The target was adenosylcobinamide kinase from a member of the Clostridia, an enzyme of cobalamin (vitamin B12) biosynthesis; the sequence used may be one domain of it. The binder was a minibinder of 63 residues. Every structure and every verdict on binding below came from computation, and nothing was measured.

Target sequence: MITLVTGGSGSGKSEYAEGLILDSPCSRRFYVATMIAYGKEGRDKVDRHRMLRRGKGFITIEKPRNVGEVMVGEYETDLSPSSRTGRALLLECVSNLAANEMFKEKGTGKEEGTQKEGTGKTEAGEQQGGPIQRLSHKIAEDIISLAGQVQDMVIVTNEVDRDGICYEPETMEYIRLMGCLNQKLASAADRVVEVVYGIPVLLKPSALGPAAIGSDFIRRECQGE

The site combined greasy patches with many charges. V195, V196 and I199 lay on strands, while V160 and Y167 in loops adjoined T171 and I175 on a helix. Acidic residues (E159, D161, D163, E168, E170 and E194) surrounded these patches. Further along were the loop from T34 to G39, a helix carrying S95, N96, A99, N100 and F103, and a loop from K104 to K110 that included several lysines.

Starting binder sequence: LRRYFRNYGGLSEEEYRRYREERRRNFREFEESYREMKEEFKNSGLSKEEFREEFAELINFYL

Backbone model:
């Protein structure tokens, strides 16, 4: 089952997404972290969160780019079968992954800076839908590759709402990338949930059962009738 | 079922509109902070590694 969880920073999306994995019958838990933690103070926070997740049975895989290269079976240390059954994976998050894929070293590098005075032209937009469409497809395929290795997957993302403002070209490219990518992920997901002020809001119900929001209260209420 | 008389999504239309406005504001602040960080990078205030780390922190803080 694939669940896409969206929300803004501080919405409670990470706690909700983790709860879905913890409530899963899958006992083999993977956490794919797409954020690079180089900072001094930030590292202490990240390391503490990694240790807390390890205490909950998560195997942490740090993969800032090319998540399709991940083979979760290589991180299992026992003689368990290499099947999808009993595996759950939390991918956190698409926002960082998209940025990492879009802003490669060339986006901050010395050689690349020689041509960025003017409006950059779209490099190839004729037959394949352009660079952003190709990148969104590549990232979506990478994530689907991860999903094919596990029984339950939860994907954490964010939706960008620009309210019609025109930002700098790089920012507009990121908005387009996130929009295209989130559309592809929502189409592939069995369930889509938006977390707003800590409240899970079902946007796409699961066809697989009554656990669309993961609330036992809903099932108890139904049985009470 | 009682679920159509109970809304676990619990949000009023006004609360959802306010949430969307907060997200738009956060994205504007993100973009402003990103522009400032790019200027620091140009002025040799940051290494490539520091730039990527600060960028990741901006994403996590605002988005």
């Amino acid at each position: 089952m694939i669940t896409l969880v969206t929300g803004g920073s501080g919405s409670g999306k990470s706690e909700y997404a983790e709860g879905l994995i913890l409530d899963s019958p899958c006992s083999r838990r993977f956490y794919v972290a797409t954020m690079i933690a180089y900072g001094k103070e930030g590292r202490d926070k990240v390391d503490r969160h990694r240790m807390l997740r390890r205490g909950k049975g998560f195997i942490t895989i740090e993969k800032p780019r090319n998540v399709g290269e991940v083979m979760v079976g290589e991180y299992e240390t026992d003689l368990s079968p290499s099947s999808r059954t009993g595996r759950a994976l939390l991918l956190e998050c698409v926002s960082n992954l998209a940025a990492n894929e879009m802003f490669k070293e060339k986006g901050t590098g010395k050689e690349e800076g020689t041509q960025k005075e003017g409006t950059g032209k779209t490099e190839a937009g004729e037959q394949q839908g352009g660079p952003i469409q190709r990148l969104s497809h590549k990232i979506a395929e990478d994530i689907i590759s991860l999903a094919g290795q596990v029984q339950d997957m939860v994907i954490v993302t964010n939706e960008v709402d620009r309210d019609g403002i025109c930002y700098e070209p790089e920012t507009m490219e990121y908005i387009r990338l996130m929009g295209c990518l989130n559309q592809k992920l929502a189409s592939a997901a069995d369930r889509v949930v938006e977390v707003v002020y800590g409240i899970p809001v079902l946007l796409k119900p699961s066809a697989l059962g009554p656990a669309a929001i993961g609330s036992d209260f809903i099932r108890r209420e139904c049985q009470g009738e | 079922l009682r679920r159509y008389f109970r809304n676990y999504g619990g949000l009023s239309e006004e609360e959802y509109r306010r949430y969307r406005e907060e997200r738009r504001r956060n994205f504007r602040e993100f973009e402003e902070s990103y522009r400032e960080m790019k200027e620091e990078f140009k002025n040799s205030g940051l290494s490539k590694e520091e730039f990527r780390e600060e960028f990741a922190e901006l994403i996590n803080f605002y988005l």

The binder's second and third helices faced most of this surface. Each candidate below carried one or more substitutions and was compared with the baseline, the best design up to that point.

**Candidate 1: positions 19, 28 and 41**

The substitutions were Y to I at position 19, R to Y at position 28 and F to H at position 41, all in helix 2. In the baseline, Y19 hydrogen-bonded through its side chain to the backbone of the target's G8 and packed against the target's V196 and Y197. R28 lay against the target's I165 and Y167, and F41 against its T108. The candidate was predicted to weaken binding, and the baseline was kept. The modelled complex was too uncertain for new contacts to be read. Isoleucine cannot hydrogen-bond through its side chain as Y19 did, which may have contributed, but the three changes cannot be separated.

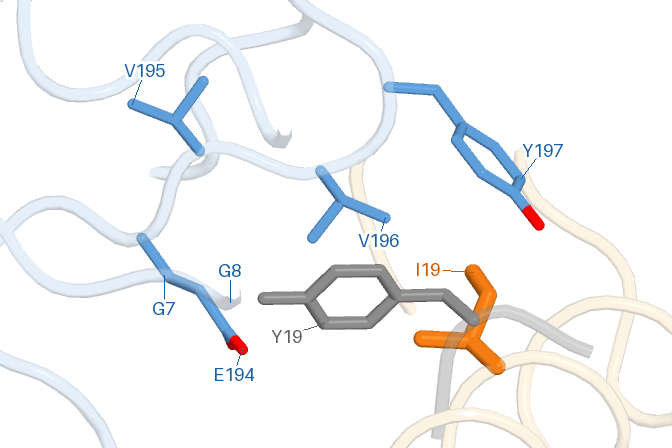
Close-up of Y to I at position 19, with the old side chain in gray, the new one in orange and the target's residues, including G8, V196 and Y197, in blue. These views use one predicted model apiece and draw its polar contacts as dashes; some don't hold up in repeat predictions, and the text doesn't count them.

**Candidate 2: position 62**

Y to F at position 62 changed a residue near the end of helix 3 that only grazed the target's S9. Binding was predicted to stay about the same, so the baseline stood. F62 made similarly slight contact with the target's S9 and N158. Elsewhere, the binder's E31 gained hydrogen bonds to the target's E168 and T171, while R24 lost its salt bridge to the target's D161. The hydroxyl removed from position 62 had no clear role at the interface, which probably explains the small effect.

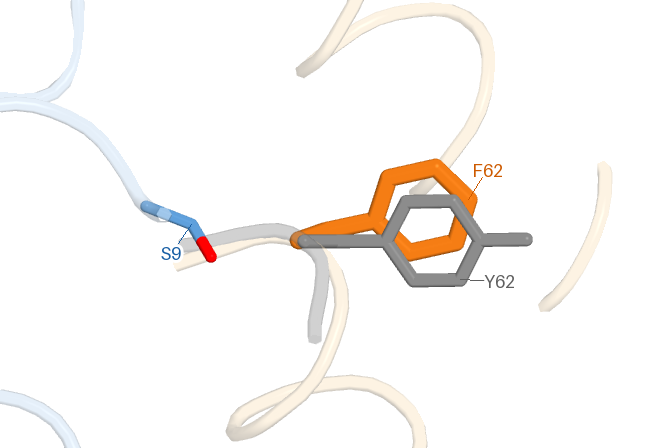
Close-up of Y to F at position 62, beside the target's S9.

**Candidate 3: positions 41, 48 and 56**

This candidate combined F to Y at position 41, K to H at position 48 and A to N at position 56. F41 packed against the target's T108, K48 made only slight contact with the same residue, and A56 in helix 3 rested on the target's M35. Together the substitutions were predicted to strengthen binding, and the candidate became the new baseline. N56 now packed against the target's M35, I36 and N96, and its side chain hydrogen-bonded to N100 and to the backbone of I36. H48 lay against the target's E105, whereas Y41 had no lasting contact. The amide of N56 offered hydrogen bonding that alanine's side chain lacks, a likely but unisolated contribution.

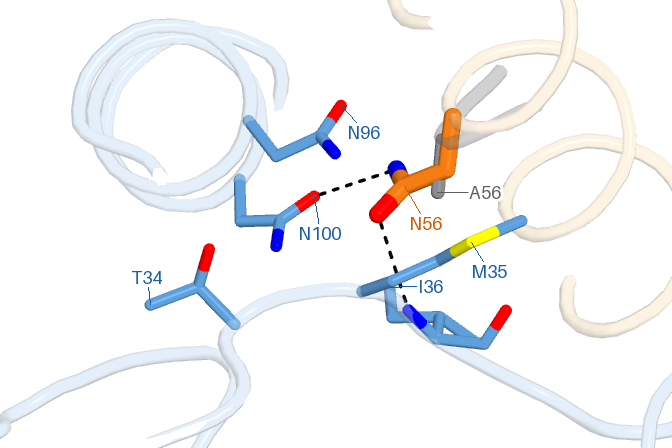
Close-up of A to N at position 56, with the target's M35, I36, N96 and N100.

**Candidate 4: position 60**

N to Q at position 60 lengthened a side chain in helix 3. N60 hydrogen-bonded through its backbone to the target's S9 and through its side chain to the target's N96. The longer residue was predicted to leave binding essentially unchanged, and the baseline was retained. Q60 kept both hydrogen bonds and also packed against the target's M35 and N96. Because glutamine carries the same amide group, the polar interaction could probably survive the added length.

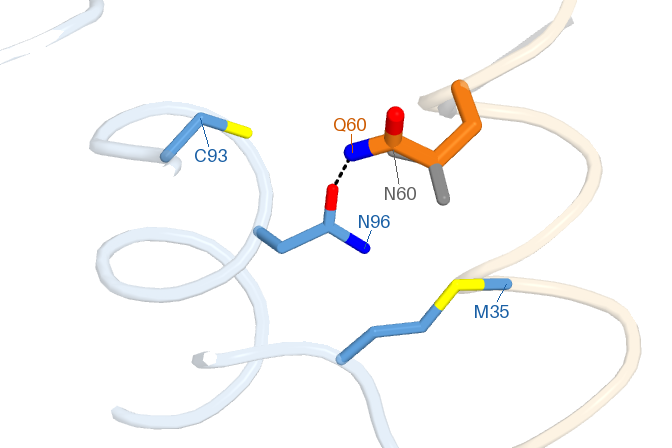
Close-up of N to Q at position 60, with the target's M35 and N96.

**Candidate 5: positions 15, 18 and 53**

The substitutions were E to D at position 15, R to Q at position 18 and E to M at position 53. E15 and R18 in helix 2 only brushed the target's Y197. E53 in helix 3 packed against the target's I36, A37 and Y38, and its side chain hydrogen-bonded to the backbone of Y38 and G39. No clear change in binding was predicted, and the baseline did not move. D15 and Q18 still merely brushed Y197, while M53 packed against A37 and Y38 without the hydrogen bonds. Methionine's nonpolar packing may have offset that loss, though the joint result cannot show this.

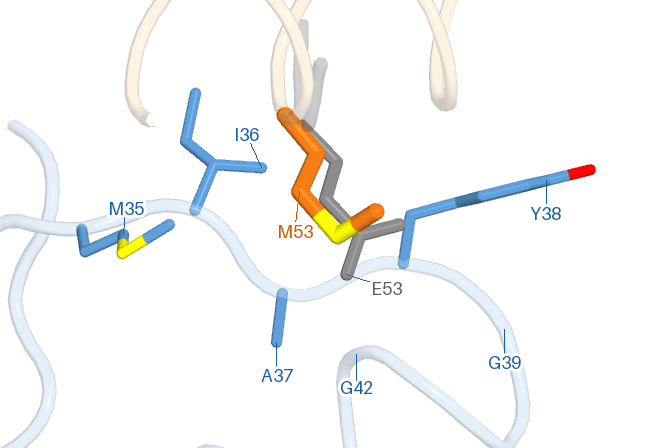
Close-up of E to M at position 53, with the target's I36, A37, Y38 and G39.

**Candidate 6: positions 23 and 34**

Here R to K at position 23 was paired with Y to V at position 34, both in helix 2. R23 packed against the target's G8; Y34 packed against the target's E170 and hydrogen-bonded to it. The pair was predicted to weaken binding, leaving the baseline in place. K23 hydrogen-bonded to the backbone of the target's E159, but V34 met only E168. The binder also shifted on the target, and its R24 lost salt bridges to the target's D161 and D163. Valine's side chain cannot replace the hydrogen bond to E170, a possible reason for the decline, although the two substitutions were not tested apart here.

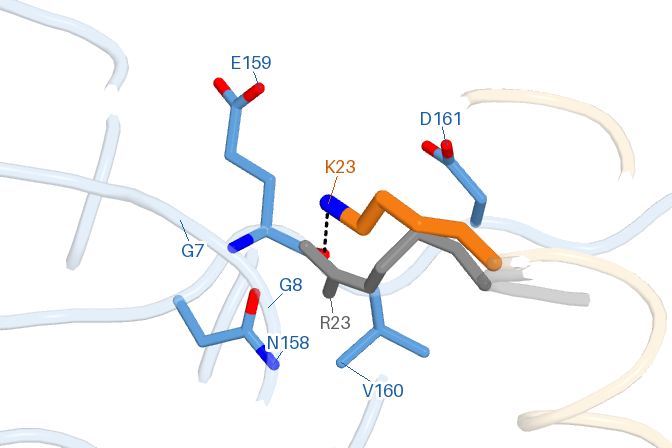
Close-up of R to K at position 23, with the target's G8, N158, E159 and D161.

**Candidate 7: positions 20 and 57**

R to K at position 20 and E to D at position 57 each kept the charge of the original residue. R20 formed a salt bridge with the target's D161, and E57 packed against the target's M35. Binding was predicted to hold steady, and the baseline was unchanged. K20 formed its salt bridge with the target's E194 instead, while the shorter D57 only skimmed M35. With several acids nearby, a positive charge at position 20 could probably find another partner.

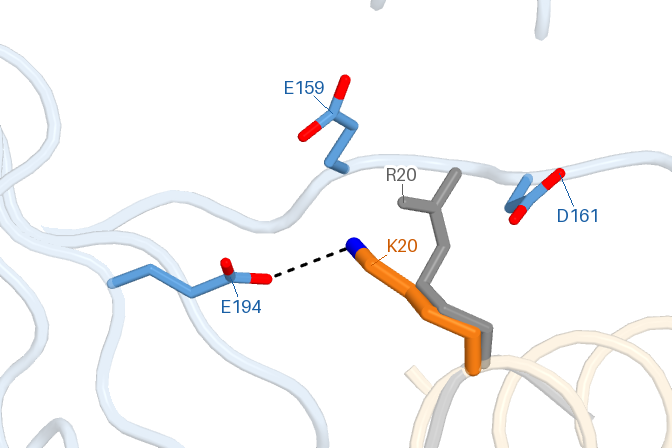
Close-up of R to K at position 20, with the target's E159, D161 and E194.

**Candidate 8: position 56**

N to Y at position 56 was tested alone. N56 packed against the target's M35, I36 and N96 and hydrogen-bonded to N100 and to the backbone of I36. The substitution was predicted to weaken binding greatly, and the baseline was kept. The resulting complex could not be modelled with confidence, so no replacement contacts can be described. Tyrosine is much larger than asparagine, and its bulk probably suited this closely packed position poorly.

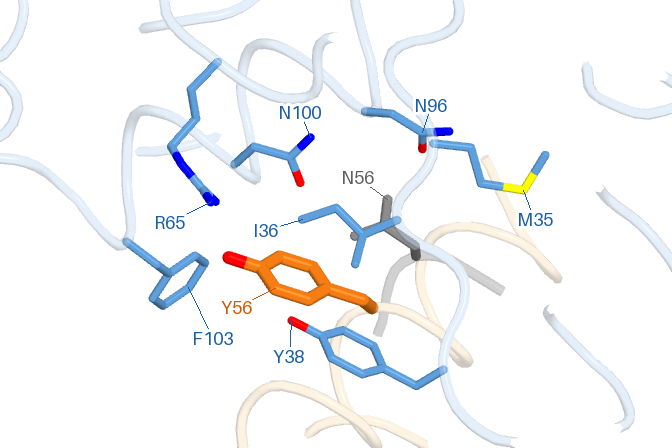
Close-up of N to Y at position 56, with the target's M35, I36, N96 and N100.

**Candidate 9: positions 23, 50 and 60**

Three substitutions were joined: R to K at position 23, E to D at position 50 and N to V at position 60. R23 lay against the target's G8 and E50 against its Y38. N60 hydrogen-bonded through its backbone to the target's S9 and through its side chain to N96. The set was predicted to make little difference to binding, so the baseline remained. K23 still packed against G8 and added hydrogen bonds to the target's N158 and the backbone of E159. D50 lost its contact, and V60 touched the target only lightly. The binder's pose shifted, and its N56 now hydrogen-bonded to the target's N96, which may have compensated for the polar group lost at position 60.

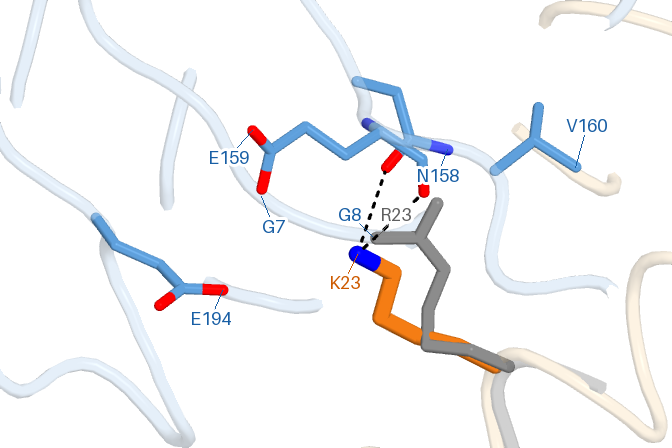
Close-up of R to K at position 23 in this second combination, with the target's G8, N158 and E159.

**Candidate 10: position 55**

F to Y at position 55 added a hydroxyl to an aromatic residue in helix 3. F55 packed against the target's A99 and F103. This single substitution was predicted to strengthen binding and was carried forward as the new baseline. Y55 packed against the same two residues, with no new hydrogen bond of its own. Elsewhere, the binder's E31 gained contact with the target's E168, while R24 lost a salt bridge to D163. The aromatic packing was preserved, but the contacts do not explain the gain.

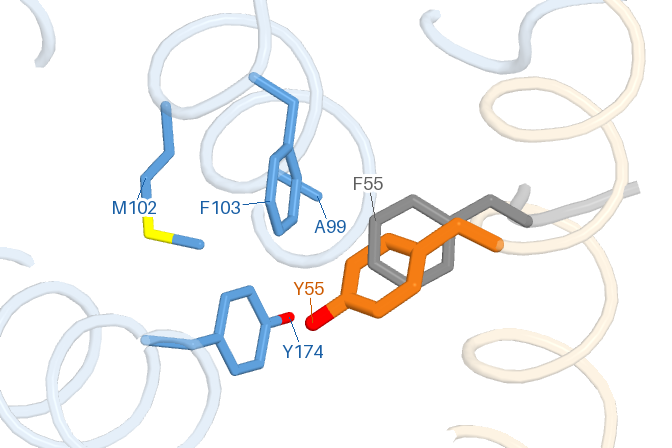
Close-up of F to Y at position 55, with the target's A99 and F103.

**Candidate 11: positions 3, 18 and 27**

The changes were R to L at position 3, R to S at position 18 and F to Y at position 27. R3 had no lasting contact, and R18 barely met the target's Y197. F27 sat in a largely greasy pocket formed by the target's V160, Y167, T171 and I175. The candidate was predicted to weaken binding, and the baseline was retained. Y27 kept its packing against V160 and I175 but lost Y167 and T171, while L3 and S18 gained nothing. The added hydroxyl may have been poorly suited to this pocket, though the substitutions came together.

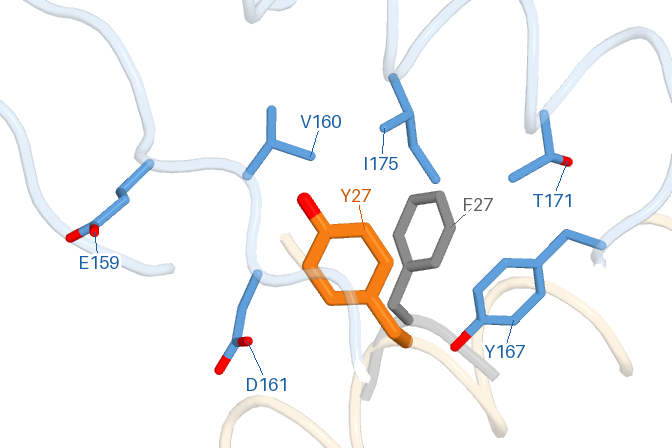
Close-up of F to Y at position 27, with the target's V160, Y167, T171 and I175.

**Candidate 12: positions 31 and 59**

E to R at position 31 and I to E at position 59 both altered charge. E31 packed against the target's Y167, E168 and T171 and hydrogen-bonded to T171 and to the backbone of E168, despite the like charge of E168. I59 in helix 3 packed against the target's S95 and Y174. A large weakening of binding was predicted, and the baseline stood. R31 formed a salt bridge with E168, and E59 hydrogen-bonded to the target's N96 and Y174. These new polar contacts did not rescue the design; placing a charge where I59 had packed may have been costly, but neither change was isolated.

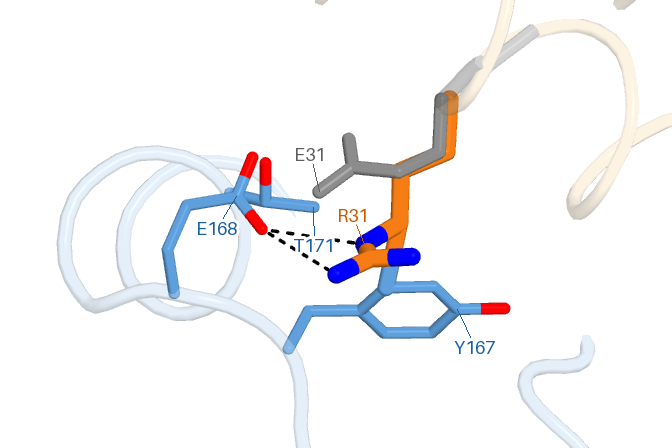
Close-up of E to R at position 31, with the target's Y167, E168 and T171.

**Candidate 13: position 51**

F to G at position 51 removed a large side chain from helix 3. F51 had packed against the target's T108 in the starting design but had no lasting contact in the current baseline. The substitution was predicted to weaken binding severely, and the baseline was kept. G51 also made no lasting contact, while the binder's E31 and Y34 lost packing against the target's E168. Direct contacts at position 51 do not explain so large an effect; the lost bulk may have mattered within the binder itself.

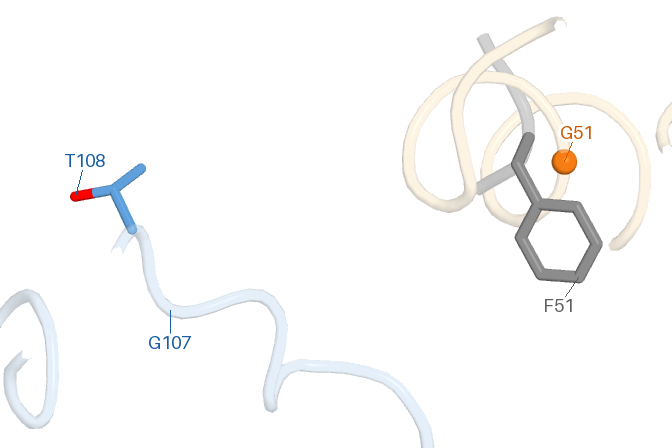
Close-up of F to G at position 51, near the target's G107 and T108.

**Candidate 14: positions 23 and 27**

R to K at position 23 was combined with F to M at position 27. R23 packed against the target's G8 and hydrogen-bonded to the backbone of E159; F27 packed against the target's V160, Y167, T171 and I175. The pair was predicted to strengthen binding and became the new baseline. K23 hydrogen-bonded to the target's N158 and the backbone of E159, while M27 kept its contacts with V160, Y167 and I175. Methionine's nonpolar side chain probably suited the greasy pocket, but the gain belongs to the pair.

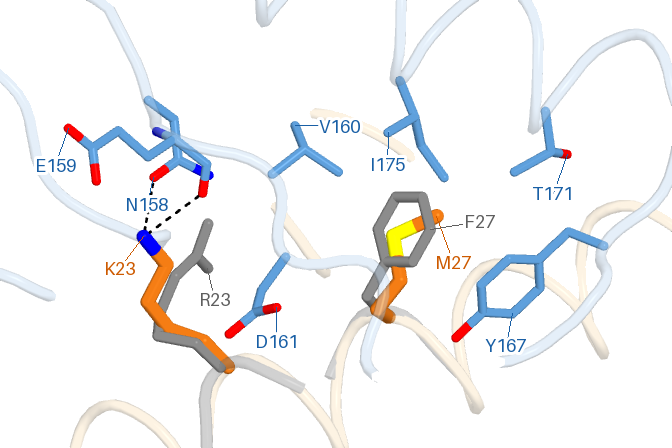
Close-up of R to K at position 23 and F to M at position 27, with the target's N158, E159, V160, Y167 and I175.

**Candidate 15: positions 2 and 11**

R to D at position 2 was joined by L to V at position 11. R2 only grazed the target's F217, I218 and E221, whereas L11, in the loop before helix 2, packed against the target's V196 and I199. Binding was predicted to be much the same, and the baseline was not replaced. D2 had no lasting contact; V11 kept both partners and added V201. Both L and V are nonpolar, which probably explains why the greasy contact persisted.

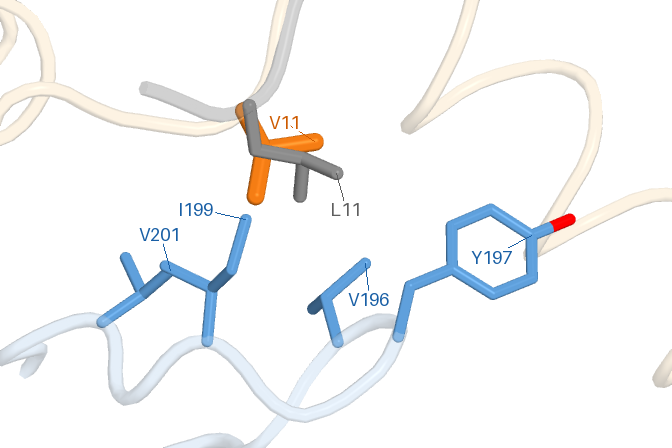
Close-up of L to V at position 11, with the target's V196, I199 and V201.

**Candidate 16: positions 6, 42 and 45**

Three glutamates were introduced: R to E at position 6, K to E at position 42 and G to E at position 45. None of the original residues had lasting contact with the target. The candidate was predicted to strengthen binding and became the baseline. E42 hydrogen-bonded to the target's T108 and packed against K110, while E6 and E45 remained without lasting contact. The binder's Y41 also gained packing against the target's G107 and a hydrogen bond to its backbone. A negative charge beside K110 is more favorable than the former positive one, a plausible contribution from position 42.

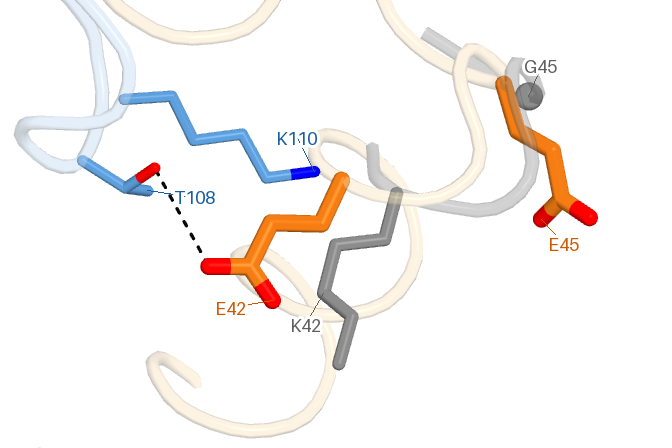
Close-up of K to E at position 42 and G to E at position 45, with the target's T108 and K110.

**Candidate 17: positions 28, 38 and 60**

The substitutions were R to K at position 28, K to R at position 38 and N to P at position 60. R28 formed a salt bridge with the target's D163 and packed against I165. K38 packed against the target's T108 and bridged E168 and E170, and N60 hydrogen-bonded through its backbone to the target's S9. Binding was predicted to weaken greatly, and the baseline was retained. K28 kept only I165, R38 kept only the bridge to E170, and P60 still contacted S9 through its backbone. Positive charge was preserved at positions 28 and 38, so charge alone does not explain the loss, and the three effects cannot be separated.

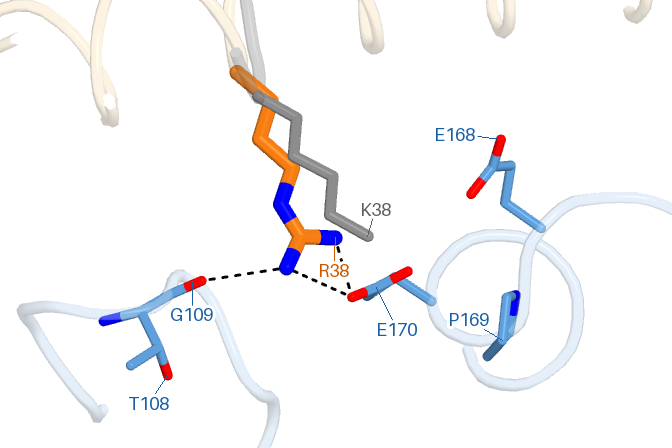
Close-up of K to R at position 38, with the target's T108, E168 and E170.

**Candidate 18: positions 7, 9 and 13**

N to G at position 7, G to P at position 9 and E to R at position 13 altered the region around the first loop. N7 and E13 had no lasting contact, and G9 only brushed the target's I199. The set was predicted to have no appreciable effect on binding, and the baseline remained. None of the new residues made lasting contact, although the binder's Y41 lost its hydrogen bond to the backbone of the target's G107. The slight involvement of all three positions probably accounts for the result.

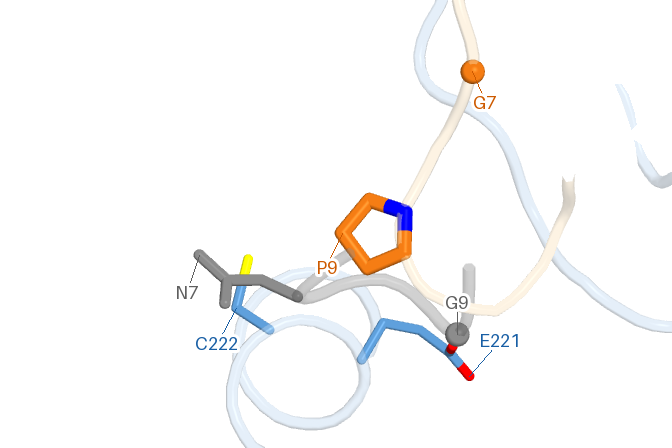
Close-up of N to G at position 7 and G to P at position 9, with the old binder laid onto the new pose and the target's E221 and C222 shown.

**The overall best design**

The best design was candidate 16, which combined the changes carried forward from candidates 3, 10, 14 and 16. It was predicted to bind far more strongly than the starting design.

Final binder sequence: LRRYFENYGGLSEEEYRRYREEKRRNMREFEESYREMKEEYENSELSHEEFREEYNELINFYL

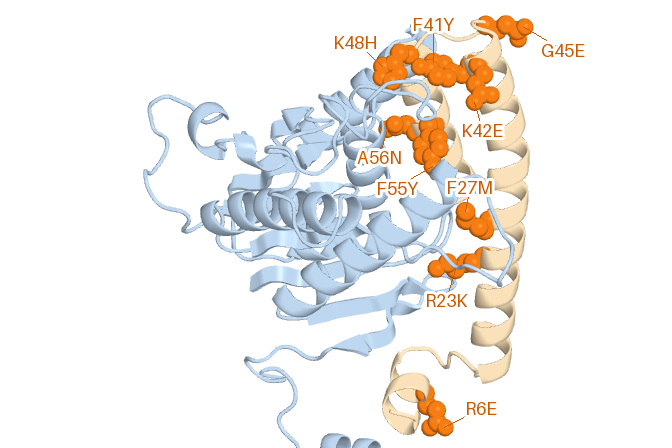
The whole final complex, with the target in pale blue, the binder in pale orange and the side chains that differ from the start as orange spheres.

**What this target wants from a binder**

The predictions favored a nonpolar residue at position 11, against the target's V196 and I199, and at position 27, against V160, Y167 and I175. Methionine at 27 appeared in a stronger pair and tyrosine in a weaker set, so the preference there is suggestive. Y19, beside V196 and G8, was best kept.

Facing the target's acids, positive residues were favored at positions 20, 23, 28 and 38. Either R or K served at position 20. K23 appeared in weaker, neutral and stronger combinations, so its own value is unresolved. Y34 was best retained beside E170, and E31 beside T171 and E168, though neither was tested alone. Near the target's K110, E42 was the better-supported choice.

On helix 3, the clearest lessons came from single substitutions: keep N rather than Y at position 56, Y rather than F at 55, and F rather than G at 51. I59 should probably stay nonpolar. Position 60 tolerated Q; V was neutral in combination, while P appeared only in a much weaker set and is best avoided. The predictions therefore favor greasy side chains in the pockets, positive charge beside the acids, and a compact amide at position 56.